Walking a nanobody across one face of a phosphoglycerate mutase

The surface covered by this binder is a mixed one. Greasy and aromatic side chains on the target's helices form a central patch, with acidic and basic residues scattered among them, and loops and strand edges frame it with polar groups and exposed backbone. The target is phosphoglycerate mutase from Candidatus Buchananbacteria, a member of an enzyme family best known for its role in glycolysis. The binder is a nanobody, a single antibody domain that reaches its target mainly through three loops, CDR1, CDR2 and CDR3. Wherever this text speaks of binding, it reports a computed prediction; the structures were computed too, and nothing here was measured.

Target sequence: MNFRKLEAKECRLIIMRHGTNGEYRDSRPKDTICDESYEQAFKFGFKLRAGGIKLDEVVMSPRGRAVKAAFACAEGNSKVGESLPSFRTDERMRDGSNDKPEIVAIVKAYAEKKGIGSEQACVECPDPEVRGYILKRAEEHAALWRVLARWNTGQTILACGHGGLIEPGILLLKNPETPSLPQAGQPIQYLEMGGAVELILTSAGELVEENYLR

Starting nanobody: QVQLVESGGGLVQAGGSLRLACIASGRGFSDLNVAWFRQAPGKEREFVAAINKRGDRAYYGESVKGRFTISRDNAKNTVYLQMNRLKPEDTAVYFCAAFGIRIRRDGSLIPYDFWGQGTQVTVSS

This is the structural model for those sequences.
Amino acid sequence: MNFRKLEAKECRLIIMRHGTNGEYRDSRPKDTICDESYEQAFKFGFKLRAGGIKLDEVVMSPRGRAVKAAFACAEGNSKVGESLPSFRTDERMRDGSNDKPEIVAIVKAYAEKKGIGSEQACVECPDPEVRGYILKRAEEHAALWRVLARWNTGQTILACGHGGLIEPGILLLKNPETPSLPQAGQPIQYLEMGGAVELILTSAGELVEENYLR
Amino acid sequence: QVQLVESGGGLVQAGGSLRLACIASGRGFSDLNVAWFRQAPGKEREFVAAINKRGDRAYYGESVKGRFTISRDNAKNTVYLQMNRLKPEDTAVYFCAAFGIRIRRDGSLIPYDFWGQGTQVTVSS
């Protein structure tokens, strides 16, 4: 991968969706990622570094699966003997399970009914309480990313979170004047498990580039 | 393989302190990052604090930053969580996890992810 040099007053955000849950095959504890996803995140961090990107800071959802994915990526990005970048959690990137479990249940039921992924179901579910919640969470994601850009010009920040919340957050960065969720069937780009996107924002919070990295 | 045992949990009044220990047996603990997670009743497990394998970087969840301190002593295969100014909201089962990745000679990667069984912390008002 090759990355362009940042212009003055620009910040690079690498937004990563955590990988497949570790409980996938066995009755293991929740809130980790599987071995394959750990390896993929590590390799992704290595590829970023090989392409000239050293991570300066990590912001992550407080969920164990996001924390472990972020650590894996940062370890792959770090050369032997280097310290990892600074890490912090941010509640604006968390999932809904502890906050609104009833909304999460509606989204899961919709995803099953339609045969679609949970990230797509978050965005497309017609239930008005779901849509109101997802829009609020998308606004929180966009606000976080604008704050990161304001205070971290010239830097590259890894942000690790959850599918279904990242994507509408990106849409709000693209359309700051008319914050709304797309209707079912409108095309948007979803991150796969362990997927990532590069966003380049100005310090004023303007989205300049959006590049999907896998 | 690494086995982890947590200790130091118990009942404490609000405003009090506890020191948790995550004690490892087996080889390779010093090559692994360690994190504490907690699970409150009716909630899913959430991140508390982490320390990298070298012990030179520590990381904290927002709700514990400034109150909790994570440290490690690789000579004793132990990671500590000092918890000060405890609140009833800190009541949870606390789990330690040791995790990392090993690079084999052929360049292949082996992830490691070990968990302890947890220790109860109860903070009364």

Both chains are numbered sequentially from their first residue, so the nanobody numbers do not follow an antibody numbering scheme.

In the starting model, the target's Phe71 sat at the centre of the contact, touched by the binder's Asn33, Ala50, Tyr59 and Phe99. CDR3 ran on over the target's Tyr38 and Phe42, while CDR2 lay along the loop around the target's Ser83 and Leu84. The binder's framework contributed as well, with Phe47 packed against the target's Met60, Pro62, Val67 and Thr89. Each trial below was compared with the baseline, meaning the best design up to that point.

Trial 1. For the Asn33 to Ser variant, binding to the target probably deteriorated sharply, so the starting design remained the baseline. Residue 33 lies in CDR1. In the baseline, Asn33 rested against the target's Phe71 and hydrogen-bonded to the target's Glu75. The model could not place the serine variant reliably, so there were no new contacts to compare. Serine is also polar but shorter, and it may not have spanned both neighbours.

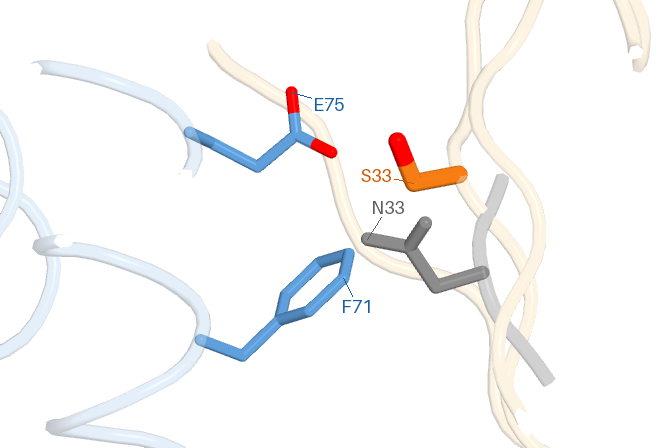
Close-up of Asn33 to Ser on the binder, with the old side chain in gray, the new one in orange, and the target's Phe71 and Glu75 in blue. Here and below, any dashes link polar atoms that lie close in one sampled model; only those that persist from model to model count as bonds in the text.

Trial 2. Seemingly, the Phe99 to Met variant's predicted affinity for the target was far lower than the baseline's, and the swap was dropped. Phe99 sits early in CDR3, where it packed against the target's Tyr38, Lys68 and Phe71. With methionine, the computed complex was too uncertain to yield dependable contacts. Methionine is greasy but has no aromatic ring, which may matter beside two aromatic target residues.

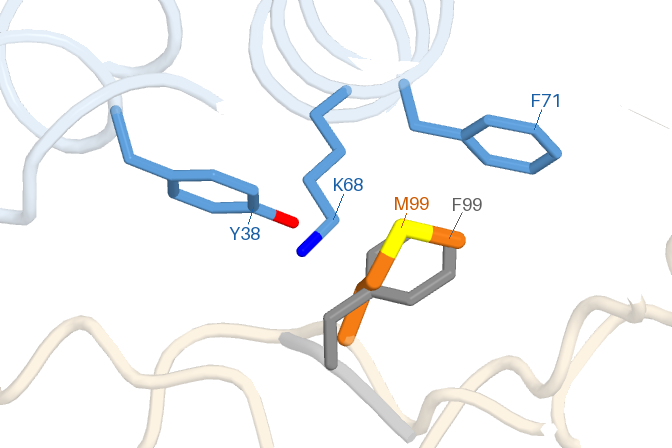
Close-up of Phe99 to Met on the binder, with the target's Tyr38, Lys68 and Phe71.

Trial 3. With Tyr59 to Lys in place, predicted binding fell steeply, and the baseline stood. Tyr59, in CDR2, had lain against the target's Phe71, Ser86 and Phe87. No trustworthy arrangement emerged for the lysine variant. A likely reason is that the swap removed an aromatic ring and put a positive charge next to two phenylalanines.

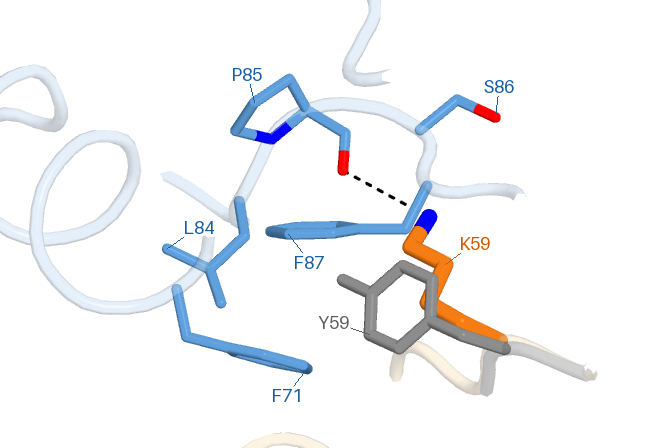
Close-up of Tyr59 to Lys on the binder, with the target's Phe71, Leu84, Pro85, Ser86 and Phe87.

Trial 4. Per the model, Leu109 to Glu probably impaired recognition of the target, and badly, so it was not kept. Leu109, toward the far end of CDR3, had packed against the target's Glu39, Phe42 and Lys43. The glutamate variant gave no dependable placement. Glutamate could in principle have paired with Lys43, but it also brought a negative charge close to Glu39 and Phe42, which probably suited it poorly.

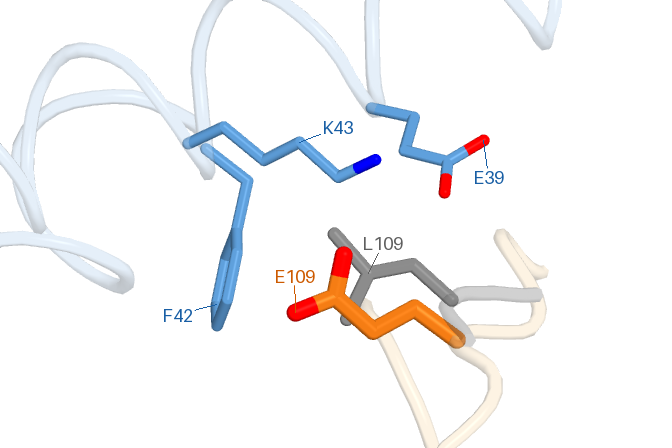
Close-up of Leu109 to Glu on the binder, with the target's Glu39, Phe42 and Lys43.

Trial 5. The Phe99 to Tyr variant was predicted to show far weaker binding than the baseline, which stayed as it was. This was the CDR3 position of trial 2, with the same starting contacts to the target's Tyr38, Lys68 and Phe71. Tyrosine keeps the ring and adds a hydroxyl group, yet again the model settled on no reliable complex. The extra polar group may have been unwelcome among these neighbours.

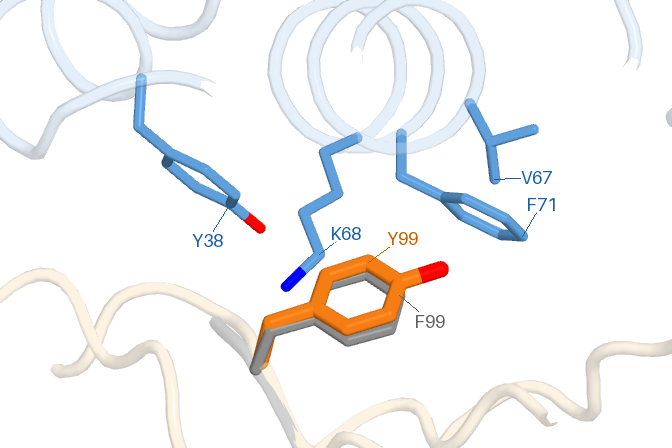
Close-up of Phe99 to Tyr on the binder, with the target's Tyr38, Val67, Lys68 and Phe71.

Trial 6. Summary for Asp106 to Ser: a predicted improvement, carried forward into a new baseline. Asp106 sits near the middle of CDR3, and neither the aspartate nor the serine made a lasting contact with the target. The one change noted elsewhere was a loss, the salt bridge between the binder's Glu46 and the target's Arg94. The contacts therefore do not explain the gain.

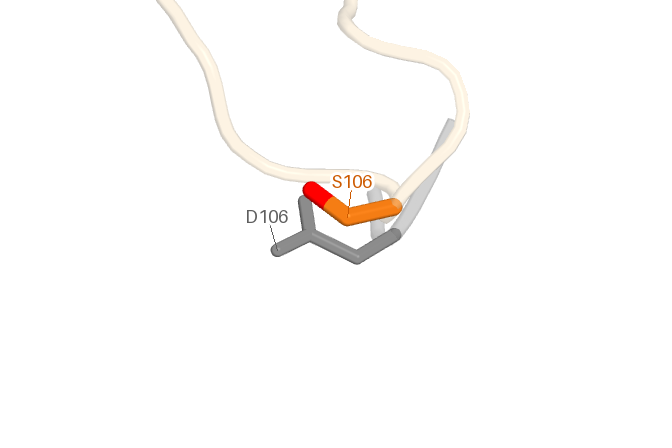
Close-up of Asp106 to Ser on the binder, where no target residue is close enough to be drawn.

Trial 7. For the Ile101 to Val variant, binding to the target probably deteriorated by a wide margin, and the baseline carrying Ser106 was retained. Ile101 is a CDR3 residue that packed against the target's Phe42. Valine, slightly smaller but just as greasy in character, still touched Phe42 and reached the target's Tyr38 too. Nothing in these contacts accounts for so large a loss.

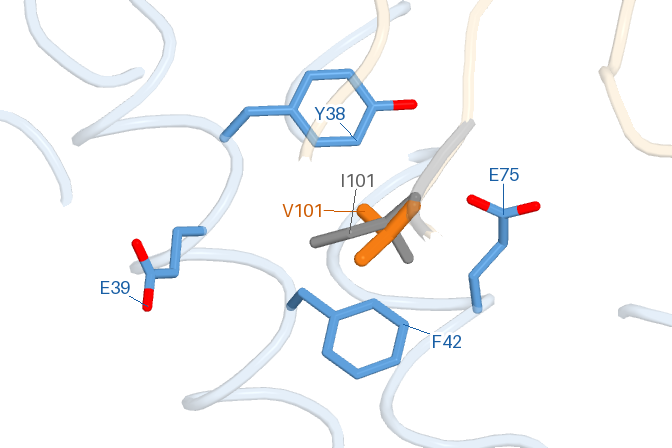
Close-up of Ile101 to Val on the binder, with the target's Tyr38, Glu39, Phe42 and Glu75.

Trial 8. Seemingly, the Lys53 to Arg variant's predicted affinity for the target was much lower than the baseline's, so lysine stayed. Lys53, in CDR2, had no steady partner on the target. Arginine, with the same charge, formed a salt bridge with the target's Glu75, and the binder's Glu46 regained its salt bridge with the target's Arg94. Three other contacts disappeared: the binder's Lys43 to the backbone of the target's Asn98, Asp56 to Ser83, and Asp113 to Arg28. Perhaps the new charge pairs did not repay those losses.

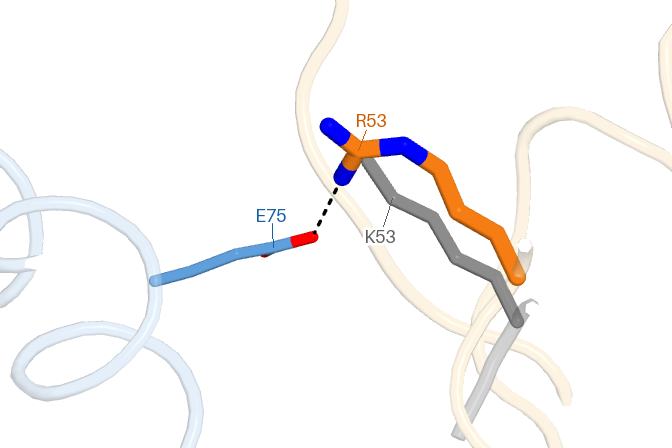
Close-up of Lys53 to Arg on the binder, with the target's Glu75.

Trial 9. With Phe99 to Tyr in place, predicted binding fell heavily, and the swap was again set aside. This repeated trial 5, now with Ser106 in the background. Phe99 still packed against the target's Tyr38, Lys68 and Phe71, and tyrosine again left the model without a dependable complex. The same inference holds: an added hydroxyl probably fits badly among these neighbours.

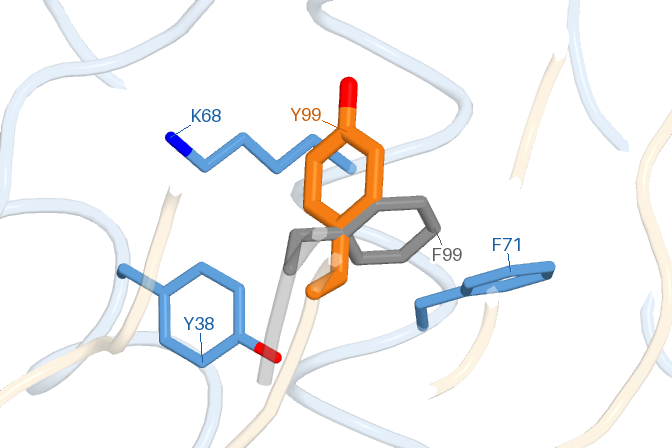
Close-up of Phe99 to Tyr on the binder carrying Ser106, with the target's Tyr38, Lys68 and Phe71.

Trial 10. Per the model, Tyr112 to Glu probably enhanced recognition of the target, and it joined Ser106 in the new baseline. Residue 112 lies near the end of CDR3, between Pro111 and Asp113, both of which touch the target. Residue 112 itself had no steady target contact, either as tyrosine or as glutamate. An aromatic side chain gave way to a negatively charged one, but the contacts offer no reason for the benefit.

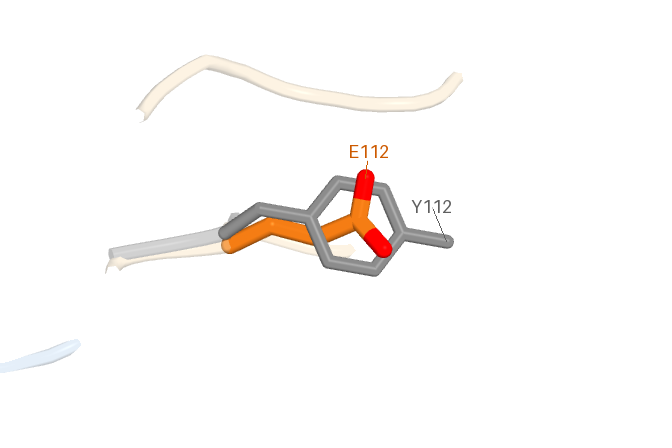
Close-up of Tyr112 to Glu on the binder, where no target residue is close enough to be drawn.

Trial 11. The Asp113 to Ala variant was expected to show far weaker binding than the baseline, so the aspartate was kept. Asp113, at the end of CDR3, formed salt bridges with the target's Arg28 and Lys68 and a hydrogen bond to Thr32. Alanine has neither a charge nor a hydrogen-bonding side chain, and only a faint touch on Lys68 was left. The binder's Lys43 also lost its hydrogen bond to the backbone of the target's Asn98. Losing the negative charge beside two basic residues is the likeliest cause.

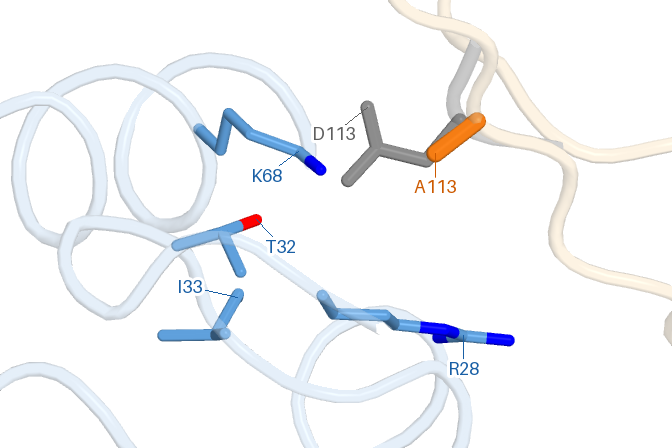
Close-up of Asp113 to Ala on the binder, with the target's Arg28, Thr32, Ile33 and Lys68.

Trial 12. Summary for Leu109 to Trp: a predicted setback, plain rather than drastic, and the baseline did not change. Leu109 had packed against the target's Glu39, Phe42 and Lys43. Tryptophan kept the last two and lost Glu39. It is greasy like leucine but much bulkier, and may simply have been too large for the space.

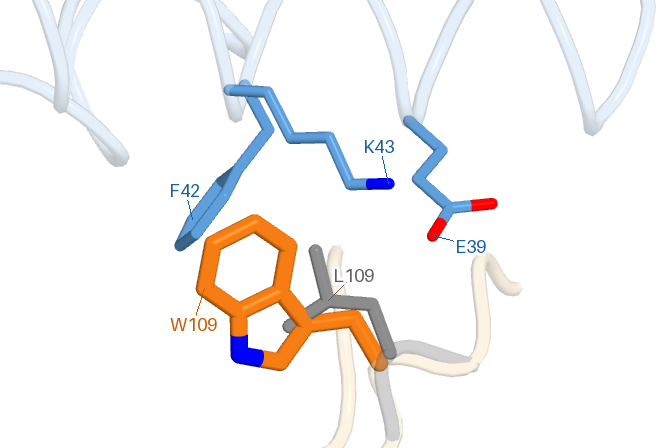
Close-up of Leu109 to Trp on the binder, with the target's Glu39, Phe42 and Lys43.

Trial 13. For the Ile101 to Val variant, binding to the target probably improved this time, and valine entered the baseline beside Ser106 and Glu112. The swap was that of trial 7; only the background differed, by Glu112. Both side chains packed against the target's Tyr38 and Phe42, while the backbone at Val101 gained a hydrogen bond to the target's Glu75. The binder's Asp113 now packed against Tyr38 and hydrogen-bonded to it, as Phe99 let go of that residue. These gains may have helped, but why the same swap failed earlier remains unclear.

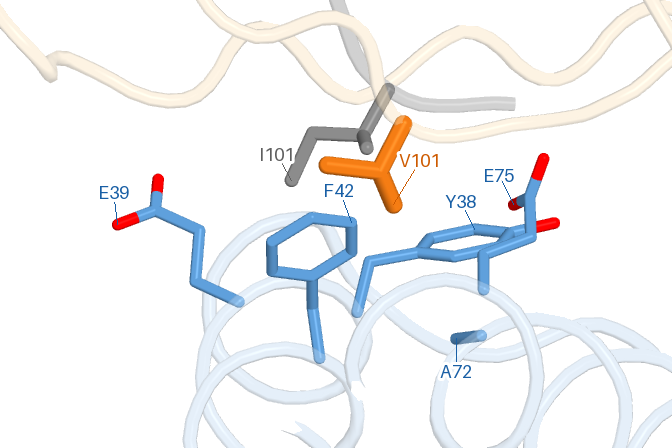
Close-up of Ile101 to Val on the binder carrying Ser106 and Glu112, with the target's Tyr38, Glu39, Phe42, Ala72 and Glu75.

Trial 14. Seemingly, the Gly100 to Ser variant's predicted affinity for the target was far lower than the baseline's, and glycine stayed. Gly100 sits in CDR3 between Phe99 and Val101, and had made only slight contact with the target's Glu75. Serine formed a hydrogen bond to Glu75. Meanwhile the binder's Asp113 lost its hydrogen bond to the target's Tyr38, and the binder's Trp115 lost its packing on Pro29. Even a small added side chain may have disturbed the neighbouring contacts.

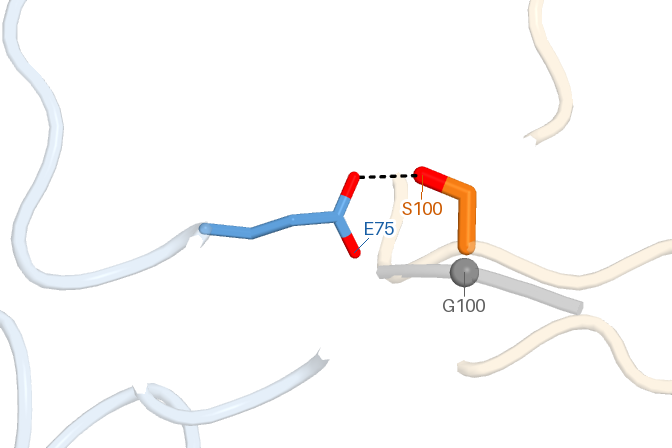
Close-up of Gly100 to Ser on the binder, with the target's Glu75.

Trial 15. With Arg54 to Lys in place, predicted binding stayed about level, so the swap was not carried forward. Arg54, in CDR2, used its side chain to hydrogen-bond to the backbone of the target's Gly81. Lysine, also long and positively charged, made the same bond, which plausibly explains the small effect. Elsewhere, the salt bridge between the binder's Glu44 and the target's Arg63 was lost, without a clear penalty.

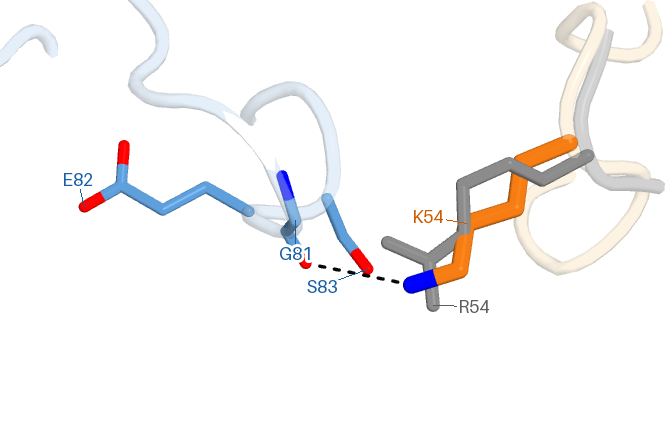
Close-up of Arg54 to Lys on the binder, with the target's Gly81, Glu82 and Ser83.

Trial 16. Per the model, Asn52 to Phe probably impaired recognition of the target, and the baseline was left intact. Asn52, in CDR2, had only grazed the target's Leu84. Phenylalanine packed against Leu84 properly, but two hydrogen bonds from CDR2 vanished: Arg54 to the backbone of the target's Gly81, and Asp56 to Ser83. The binder's Glu44 also no longer sat near the like-charged Asp31 of the target. The larger ring may have gained its greasy contact at the expense of the polar ones.

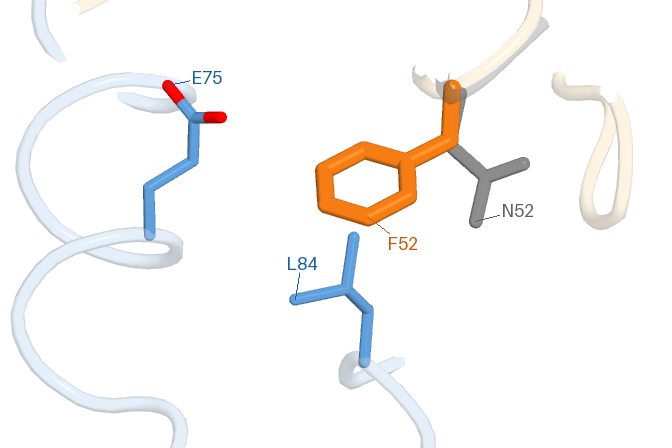
Close-up of Asn52 to Phe on the binder, with the target's Glu75 and Leu84.

The best design overall was therefore the one reached in trial 13, with Val101, Ser106 and Glu112. Its predicted binding was far stronger than that of the starting design.

Final nanobody: QVQLVESGGGLVQAGGSLRLACIASGRGFSDLNVAWFRQAPGKEREFVAAINKRGDRAYYGESVKGRFTISRDNAKNTVYLQMNRLKPEDTAVYFCAAFGVRIRRSGSLIPEDFWGQGTQVTVSS

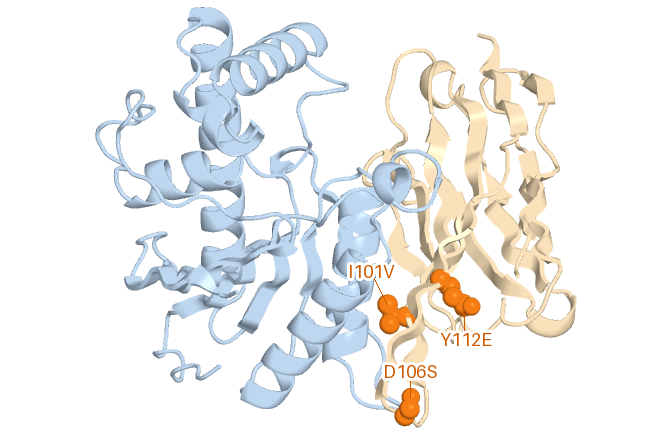
The whole final complex, with the target in pale blue, the binder in pale orange, and the side chains that differ from the start shown as orange spheres.

What this target wants from a binder

The predictions favor a binder that keeps an aromatic and greasy core over the target's Phe71, Tyr38 and Phe42. Position 99 appears to need phenylalanine: methionine was predicted to do far worse there once, and tyrosine twice. Position 59 favors tyrosine over lysine, and position 109 favors leucine over both a charged glutamate and a bulky tryptophan. Position 101 accepts a branched, greasy side chain, but the choice between isoleucine and valine seemed to depend on the rest of the design, so valine is best treated as a conditional gain.

Around that core, polar partners matter. Asparagine is favored over serine at 33, where it meets both Phe71 and Glu75 of the target. A negative charge is favored at 113, near the target's Arg28 and Lys68. At 54, arginine and lysine looked interchangeable, since both reached the backbone of the target's Gly81. The framework contacts, including Phe47 among its greasy neighbours and Glu44 near the target's Arg63, look substantial in the models, but no swap tested them directly.

The predictions advise against phenylalanine at 52 or serine at 100, and against judging a swap by its new contact alone. Arg53, Ser100 and Phe52 each gained a contact with the target, yet each was predicted to bind less well as other contacts were lost. Finally, positions that do not touch the target still deserve attention: Ser106 and Glu112 were both predicted to help, for reasons the contacts do not reveal.